# Tuning a helical minibinder against a DUF2155 protein

The target is a DUF2155 domain-containing protein from Zetaproteobacteria, and the sequence used here may be just one domain of it.

Target sequence: MKKLALFAVALLMLSACEQKQAEQIEWQLPLEAQEDPHGSQNLAVVPDWAVAIPGEAELVWLEKSTTKTIPSIVSLGTATQVNGWDVQLLGLATGLRVENSAFLNDENVHNPAAFVQISKDGDIHYRGWLYQNFPELFGMDNLEWKVWLKGITLRPAS

Starting binder, 65 residues: SRPPTAADRKEIARLERIATVIRIRIIDLHAQLQKAGGEDPKIKAQIRLNFKRLRQVKARIARLQ

In silico complex, binder last:
């Protein structure tokens, strides 16, 4: 434990120079994938398999000025409105992951996600995945609103 | 903070693409963790490292805005 505490202090001291090191890390991050190796060009495109998973998404809307949360439920292939925001549910995933530069649904993984388009006054503010397990990864988070996926509910094929 | 220049906007766009790669990597690592039963310390460490990297990239973007 004492050795771990000494390592933690050393790491914190290195973090005091982190602004310089972050800039050096940025230059020295040889992301083999570079800027967009696998899917930023695919982030706005809903996969064909996702439109075939019937169900609905429960979203939570935080109005930052009031700290009020507003739930909404949207069914696959439909749209709803929340306080002037238009929300379309374009696809679902039960186990979202990436393989061979493509998003896929893995039945052995619990990783719920919903592919949505959020717009206002005809302007798209967000189009892409909402990711239940790490809501901070994706979604609309602006000065007035934050939106995240609370969960999905699958429906039997009708 | 000052208004971003054209060079700043180009750099912000590059950093946003890097952030996207990191986000996708976290999704993949999380799926791998679940397949490993949720307890693989190497995968957990990789997830923590990628969240740290994402915070650093987002902080750099914020400084340019």
């Amino acid at each position: 434990m004492k050795k771990l505490a000494l390592f933690a202090v050393a790491l914190l001291m290195l973090s005091a120079c982190e602004q310089k090191q972050a800039e050096q890390i940025e230059w020295q991050l040889p992301l083999e994938a570079q800027e967009d190796p696998h899917g930023s060009q695919n982030l706005a495109v809903v996969p064909d398999w996702a439109v075939a998973i019937p169900g609905e998404a429960e979203l939570v809307w935080l109005e930052k000025s009031t700290t009020k949360t507003i739930p909404s439920i949207v069914s696959l292939g439909t749209a709803t409105q929340v306080n002037g925001w238009d929300v379309q549910l374009l696809g679902l995933a039960t186990g979202l992951r990436v393989e061979n530069s493509a998003f896929l649904n893995d039945e052995n993984v619990h990783n719920p996600a919903a592919f949505v388009q959020i717009s206002k006054d005809g302007d798209i503010h967000y189009r892409g995945w909402l990711y239940q397990n790490f809501p901070e990864l994706f979604g609309m988070d602006n000065l007035e609103w934050k939106v995240w996926l609370k969960g999905i509910t699958l429906r039997p094929a009708s | 903070s000052r208004p971003p220049t054209a060079a700043d906007r180009k750099e912000i766009a590059r950093l946003e693409r890097i952030a996207t790669v990191i986000r996708i990597r976290i999704i993949d690592l999380h799926a791998q963790l679940q397949k490993a039963g949720g307890e693989d310390p190497k995968i957990k460490a990789q997830i923590r490292l990628n969240f740290k990297r994402l915070r650093q990239v987002k902080a750099r973007i914020a400084r340019l805005q």

The site consists mostly of loops and strands. It mixes hydrophobic target residues, including Phe103, Phe134, Leu137 and Phe138, with the charged Arg97, Asp106 and Glu136.

Each trial makes one mutation in the template, meaning the best binder so far. All structures and outcomes reflect how a structure prediction model sees the interface, and none comes from an experiment.

## The target-facing side of helix 1

Trial 1. Binder Ala31 rests against target Arg97 and Val109. What does Ala31Arg do?

Result: The mutation is expected to reduce affinity. No reliable binding pose emerges, perhaps because a long, positive side chain fits poorly beside target Arg97.

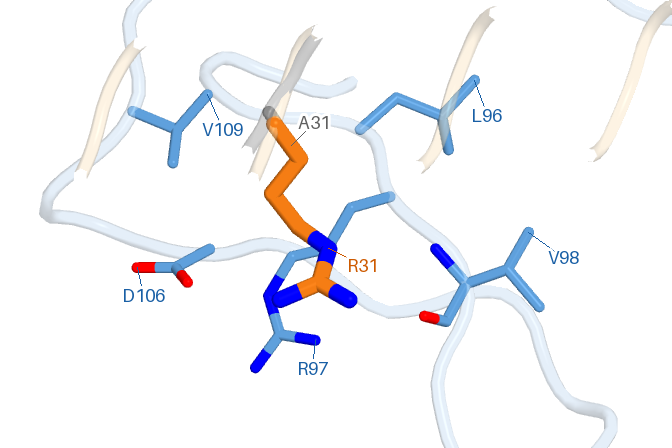
Ala31Arg laid onto the earlier pose, with the old side chain in gray, the new one in orange and target residues, including Arg97 and Val109, in blue. Here and below, any dashes link polar atoms that lie close in one sampled model; the text counts only contacts that most of the models share.

Trial 2. Binder Arg23 hydrogen-bonds to the backbone of target Leu137 and lies against Leu137 and Phe138. How does Arg23Tyr fare?

Result: A large reduction in affinity is expected, and the binder cannot be placed with confidence. A rigid ring probably cannot reproduce arginine's reach to the backbone.

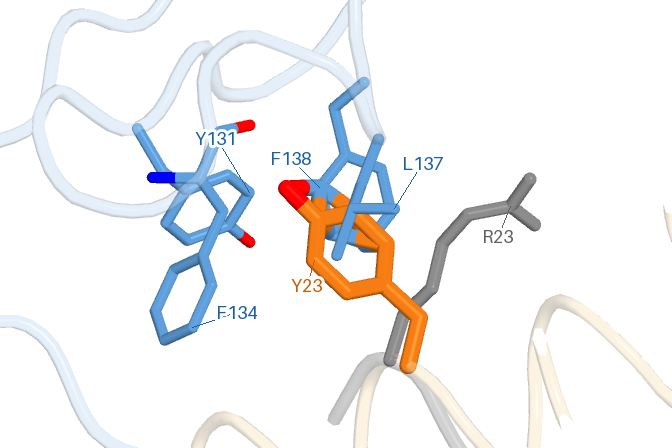
Arg23Tyr with target Tyr131, Phe134, Leu137 and Phe138.

Trial 3. Binder Ile24 touches target Val98. What happens when Ile24Leu moves the side chain's branch point?

Result: This is expected to enhance affinity, and Leu24 enters the template. The pose shifts, and leucine meets target His38, Leu43, Phe103 and Phe138. Binder Ile27 gains target Phe134, though some other contacts lapse. Leucine's shape seems better suited to this largely hydrophobic patch.

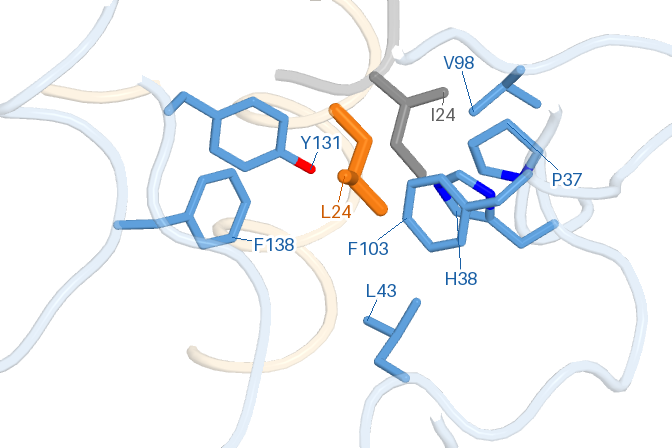
Ile24Leu with target residues including His38, Leu43, Val98, Phe103 and Phe138.

Trial 4. Binder Lys35 forms a salt bridge with target Asp106 and touches Val109, but sits near the target's similarly charged Arg97. What comes of removing its charge with Lys35Met?

Result: Expected affinity drops sharply. Methionine contacts target Arg97 and Val109, but the salt bridge disappears and binder Ile27 loses target Leu137. The charge pair apparently outweighs any nearby repulsion.

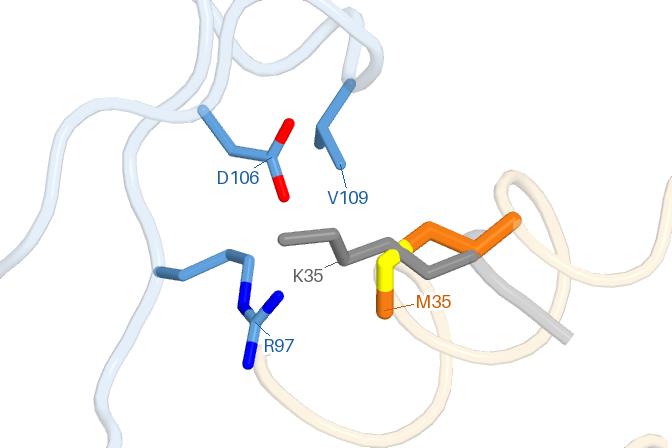
Lys35Met with target Arg97, Asp106 and Val109.

Trial 5. Binder Asp28 only grazes target Val98. What is the effect of Asp28Ala?

Result: It is expected to reduce affinity greatly. Alanine finds no lasting contact and the pose moves, separating binder Leu24 from target Leu43 and Phe138, and binder Ile27 from target Phe134. Aspartate's faint contact does not explain so large a loss, though its charge may help orient the helix.

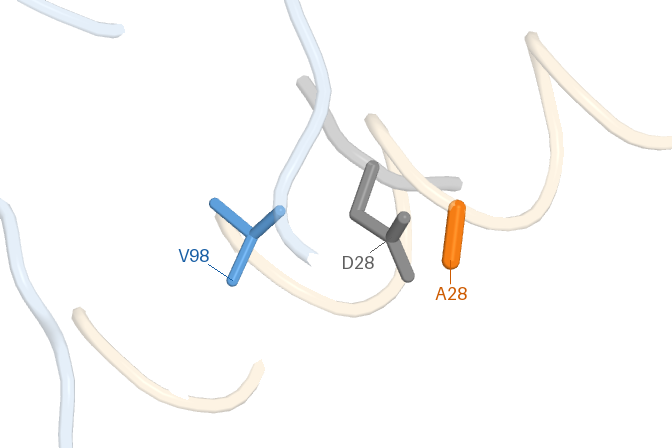
Asp28Ala with target Val98.

Trial 6. Binder Arg23 still holds the backbone of target Leu137 and leans on Leu137 and Phe138. What about the aliphatic replacement Arg23Ile?

Result: Much weaker binding is predicted. Isoleucine keeps only target Phe138, and packing rearranges along the shifted helix. The missing hydrogen bond is a likely cause.

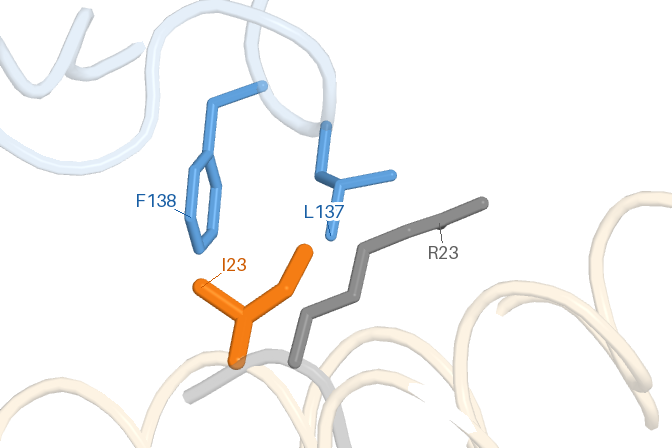
Arg23Ile with target Leu137 and Phe138.

Trial 7. Binder His30 lies against target Phe134. How does His30Leu compare?

Result: Leucine is expected to reduce affinity severely, and the prediction settles on no dependable pose. Despite its aromatic neighbor, this position may need a polar side chain.

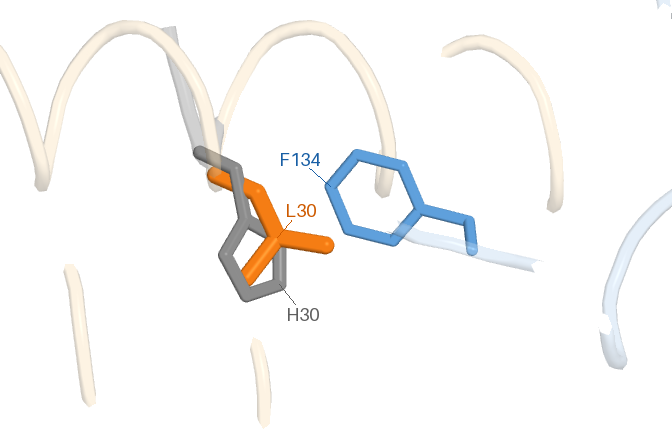
His30Leu laid onto the earlier pose, with target Phe134.

Trial 8. What if Arg23Phe puts a nonpolar ring where arginine meets target Leu137 and Phe138?

Result: Predicted affinity falls steeply, and the binder's placement is uncertain. As with tyrosine, a ring appears to be a poor substitute for a flexible, positive hydrogen-bond donor.

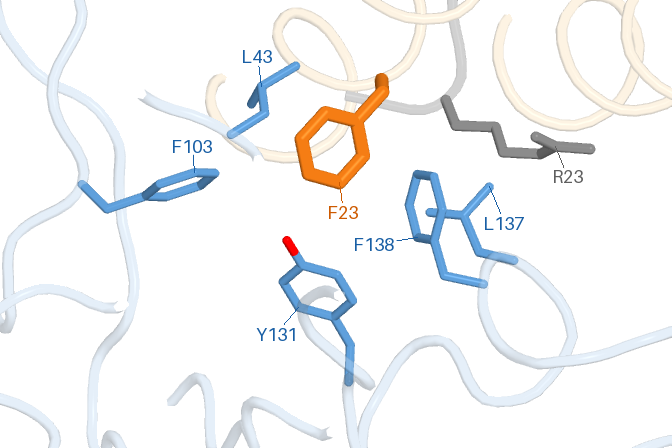
Arg23Phe with target residues including Tyr131, Leu137 and Phe138.

Trial 9. Binder Leu24 nestles among target His38, Leu43, Phe103 and Phe138. What follows from Leu24Asn, similar in size but polar?

Result: Reduced affinity is expected. Asparagine hydrogen-bonds to target Asp36 and His38 in an altered pose, but those bonds probably do not repay the lost hydrophobic packing.

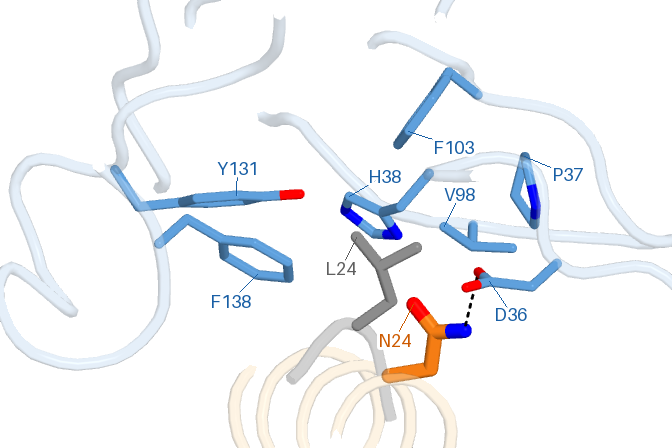
Leu24Asn with target residues including Asp36, His38, Phe103 and Phe138.

Trial 10. Binder His30 contacts target Phe134. How does an acid behave there, in His30Glu?

Result: Affinity is expected to stay about the same, so the template keeps histidine. The pose shifts, but glutamate still touches target Phe134. Set beside leucine, this suggests that polarity matters more here than a ring.

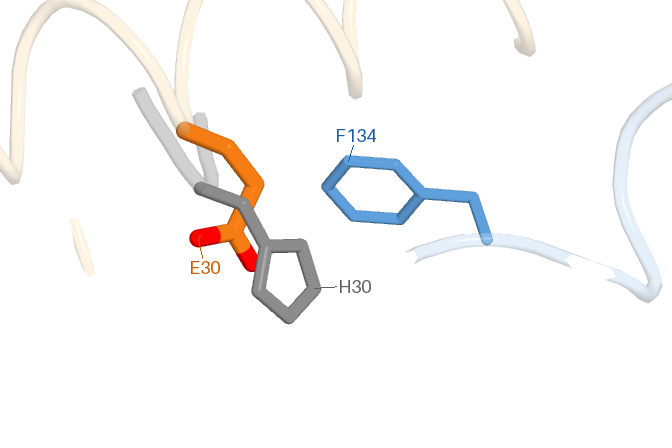
His30Glu with target Phe134.

## Helix 2 and the hydrophobic patch

Trial 11. Binder Lys58, on helix 2, has no persistent contact with the target. What does the charge reversal Lys58Glu bring?

Result: Enhanced affinity is expected, and Glu58 is carried forward. It makes no stable contact either, although binder Val21 now reaches the target's Gln34. The contacts offer no direct explanation, and an effect of overall charge is one possibility.

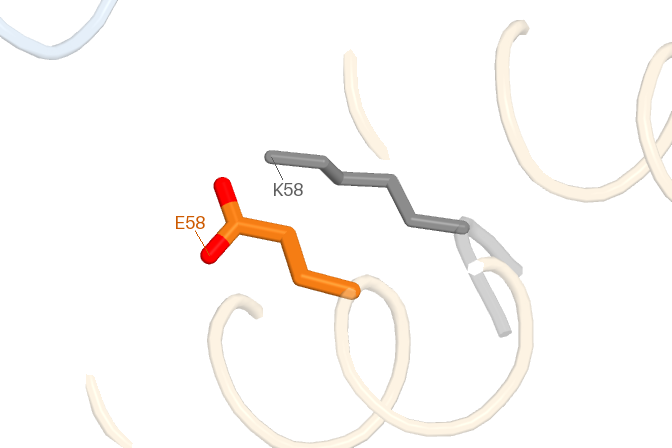
Lys58Glu, with no target residue close enough to draw.

Trial 12. In this template, binder Leu24 touches target Leu43, Phe103 and Phe138. How does the larger Leu24Phe do?

Result: The swap is expected to reduce affinity. Phenylalanine retains those partners and adds target His38 and Val98, so wider contact does not guarantee a better design. The ring may fit the space less comfortably than leucine.

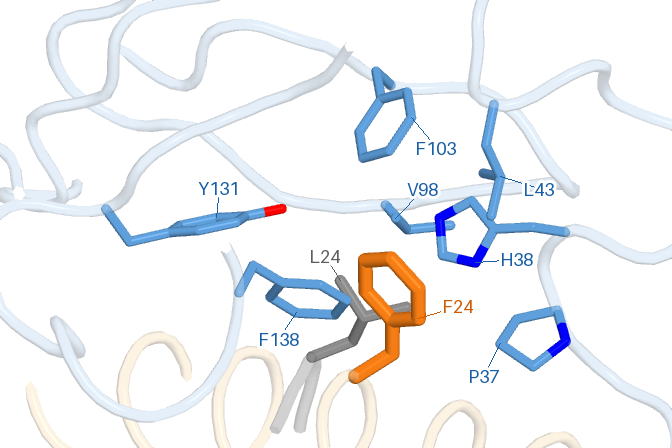
Leu24Phe with target residues including His38, Leu43, Val98, Phe103 and Phe138.

Trial 13. Binder Phe51, on helix 2, rests on target Leu137. What changes when Phe51Tyr adds a hydroxyl?

Result: Tyrosine is expected to enhance affinity and joins the template. It trades the Leu137 contact for a hydrogen bond to target Glu136. As the pose adjusts, binder Val21 leaves target Gln34 and binder Val57 leaves target Trp27. The new bond plausibly more than covers these losses.

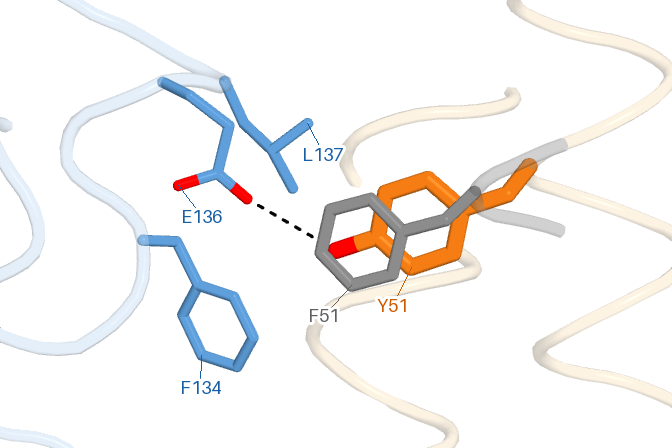
Phe51Tyr with target Phe134, Glu136 and Leu137.

Trial 14. Binder Ile27, on helix 1, sits among target Tyr131, Phe134, Leu137 and Phe138. How does this cluster respond to Ile27Tyr?

Result: A major loss of affinity is predicted. Tyrosine hydrogen-bonds to target His38 and reaches Leu96 and Phe103, but gives up Leu137. The pose changes, binder Leu24 loses target Phe103, and the template's salt bridge between binder Asp28 and target Arg97 breaks. The extra bulk probably pushes the helix out of position.

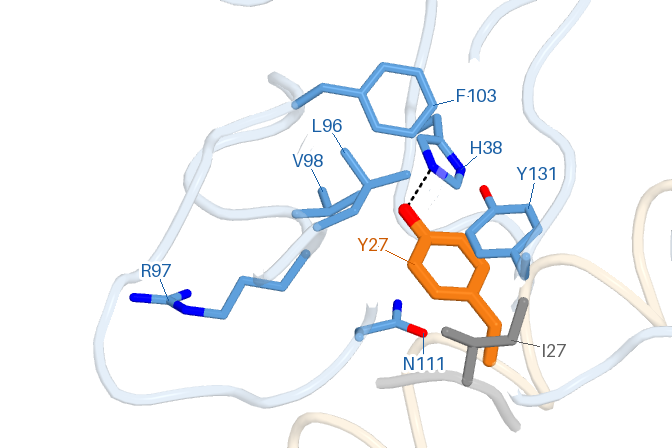
Ile27Tyr with target residues including His38, Leu96, Phe103 and Tyr131.

## Charge in and around the interface

Trial 15. Binder His30 remains against target Phe134. What does a positive charge, through His30Lys, do?

Result: It is expected to reduce affinity substantially. Lysine preserves the Phe134 contact, but the binder moves, and its Thr20 loses target Phe138 while its Leu24 gains target His38. Since glutamate is tolerated, the positive charge may be responsible.

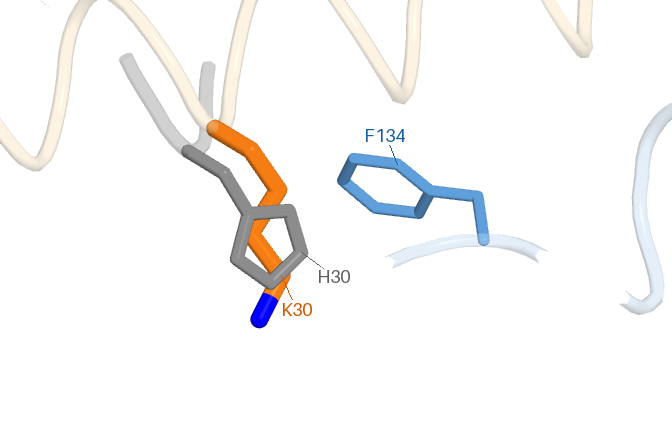
His30Lys with target Phe134.

Trial 16. Binder Arg60, on helix 2, has no regular partner on the target. Does Arg60Glu make a difference?

Result: Expected affinity is essentially unchanged, and Arg60 stays. Glutamate finds no steady partner either, so added negative charge does not seem to help everywhere on this helix.

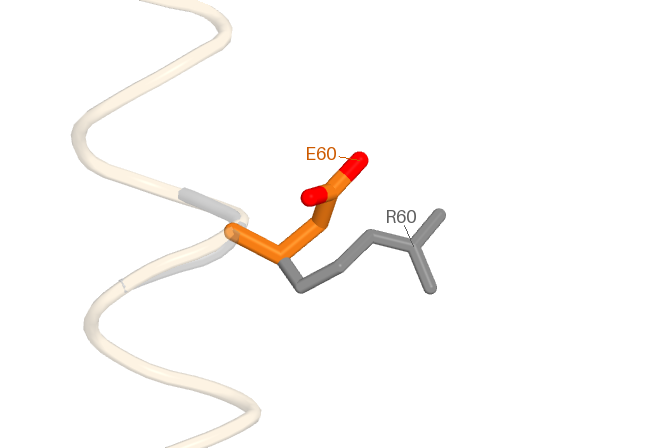
Arg60Glu, with the old binder laid onto the new pose and no target residue near enough to draw.

Trial 17. Binder Arg23 bonds to the backbone of target Leu137 while touching Leu137 and Phe138. Where does Arg23Lys land?

Result: It is expected to leave affinity about level, and the template retains arginine. Lysine reproduces both the hydrogen bond and the packing, supporting the idea that this position needs a long, positive donor.

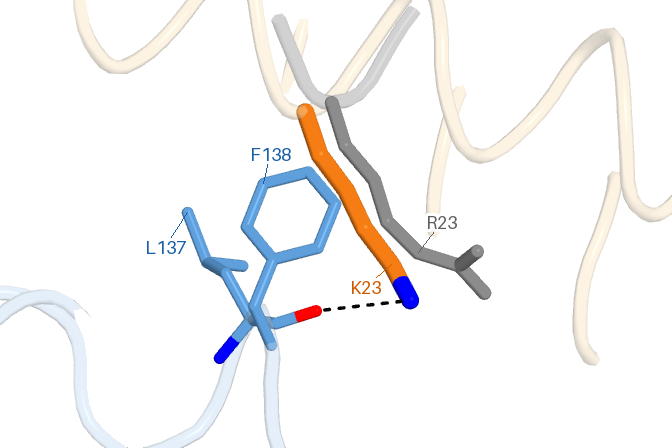
Arg23Lys with target Leu137 and Phe138.

## What this target wants from a binder

The best design carries Ile24Leu, Phe51Tyr and Lys58Glu, which together are expected to enhance affinity greatly over the start.

Final sequence: SRPPTAADRKEIARLERIATVIRLRIIDLHAQLQKAGGEDPKIKAQIRLNYKRLRQVEARIARLQ

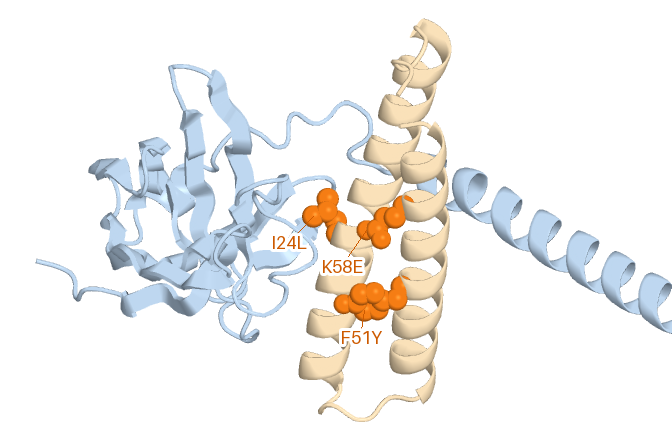
The final complex, with the target in pale blue, the binder in pale orange and side chains that differ from the start as orange spheres.

The predictions favor a helix with medium-sized aliphatic side chains at the center of the interface. Binder Leu24 covers target Leu43, Phe103 and Phe138, while binder Ile27 fits among target Tyr131, Phe134, Leu137 and Phe138. The aromatic replacements tried at these positions are disfavored, as is asparagine at 24.

Around that center, they favor specific polar partners. Arginine or lysine at binder position 23 bonds to the backbone of target Leu137, and binder Tyr51 bonds to target Glu136. Binder Asp28 and Lys35 form salt bridges with target Arg97 and Asp106, respectively. Histidine or glutamate suits binder position 30, alanine is preferred to arginine at 31, and glutamate is preferred to lysine at 58 for reasons that remain unclear.

Among these surrounding binder positions, the changes predicted to cost most are aromatic or branched hydrophobic residues at 23, leucine or lysine at 30, and removal of the charge at 28 or 35.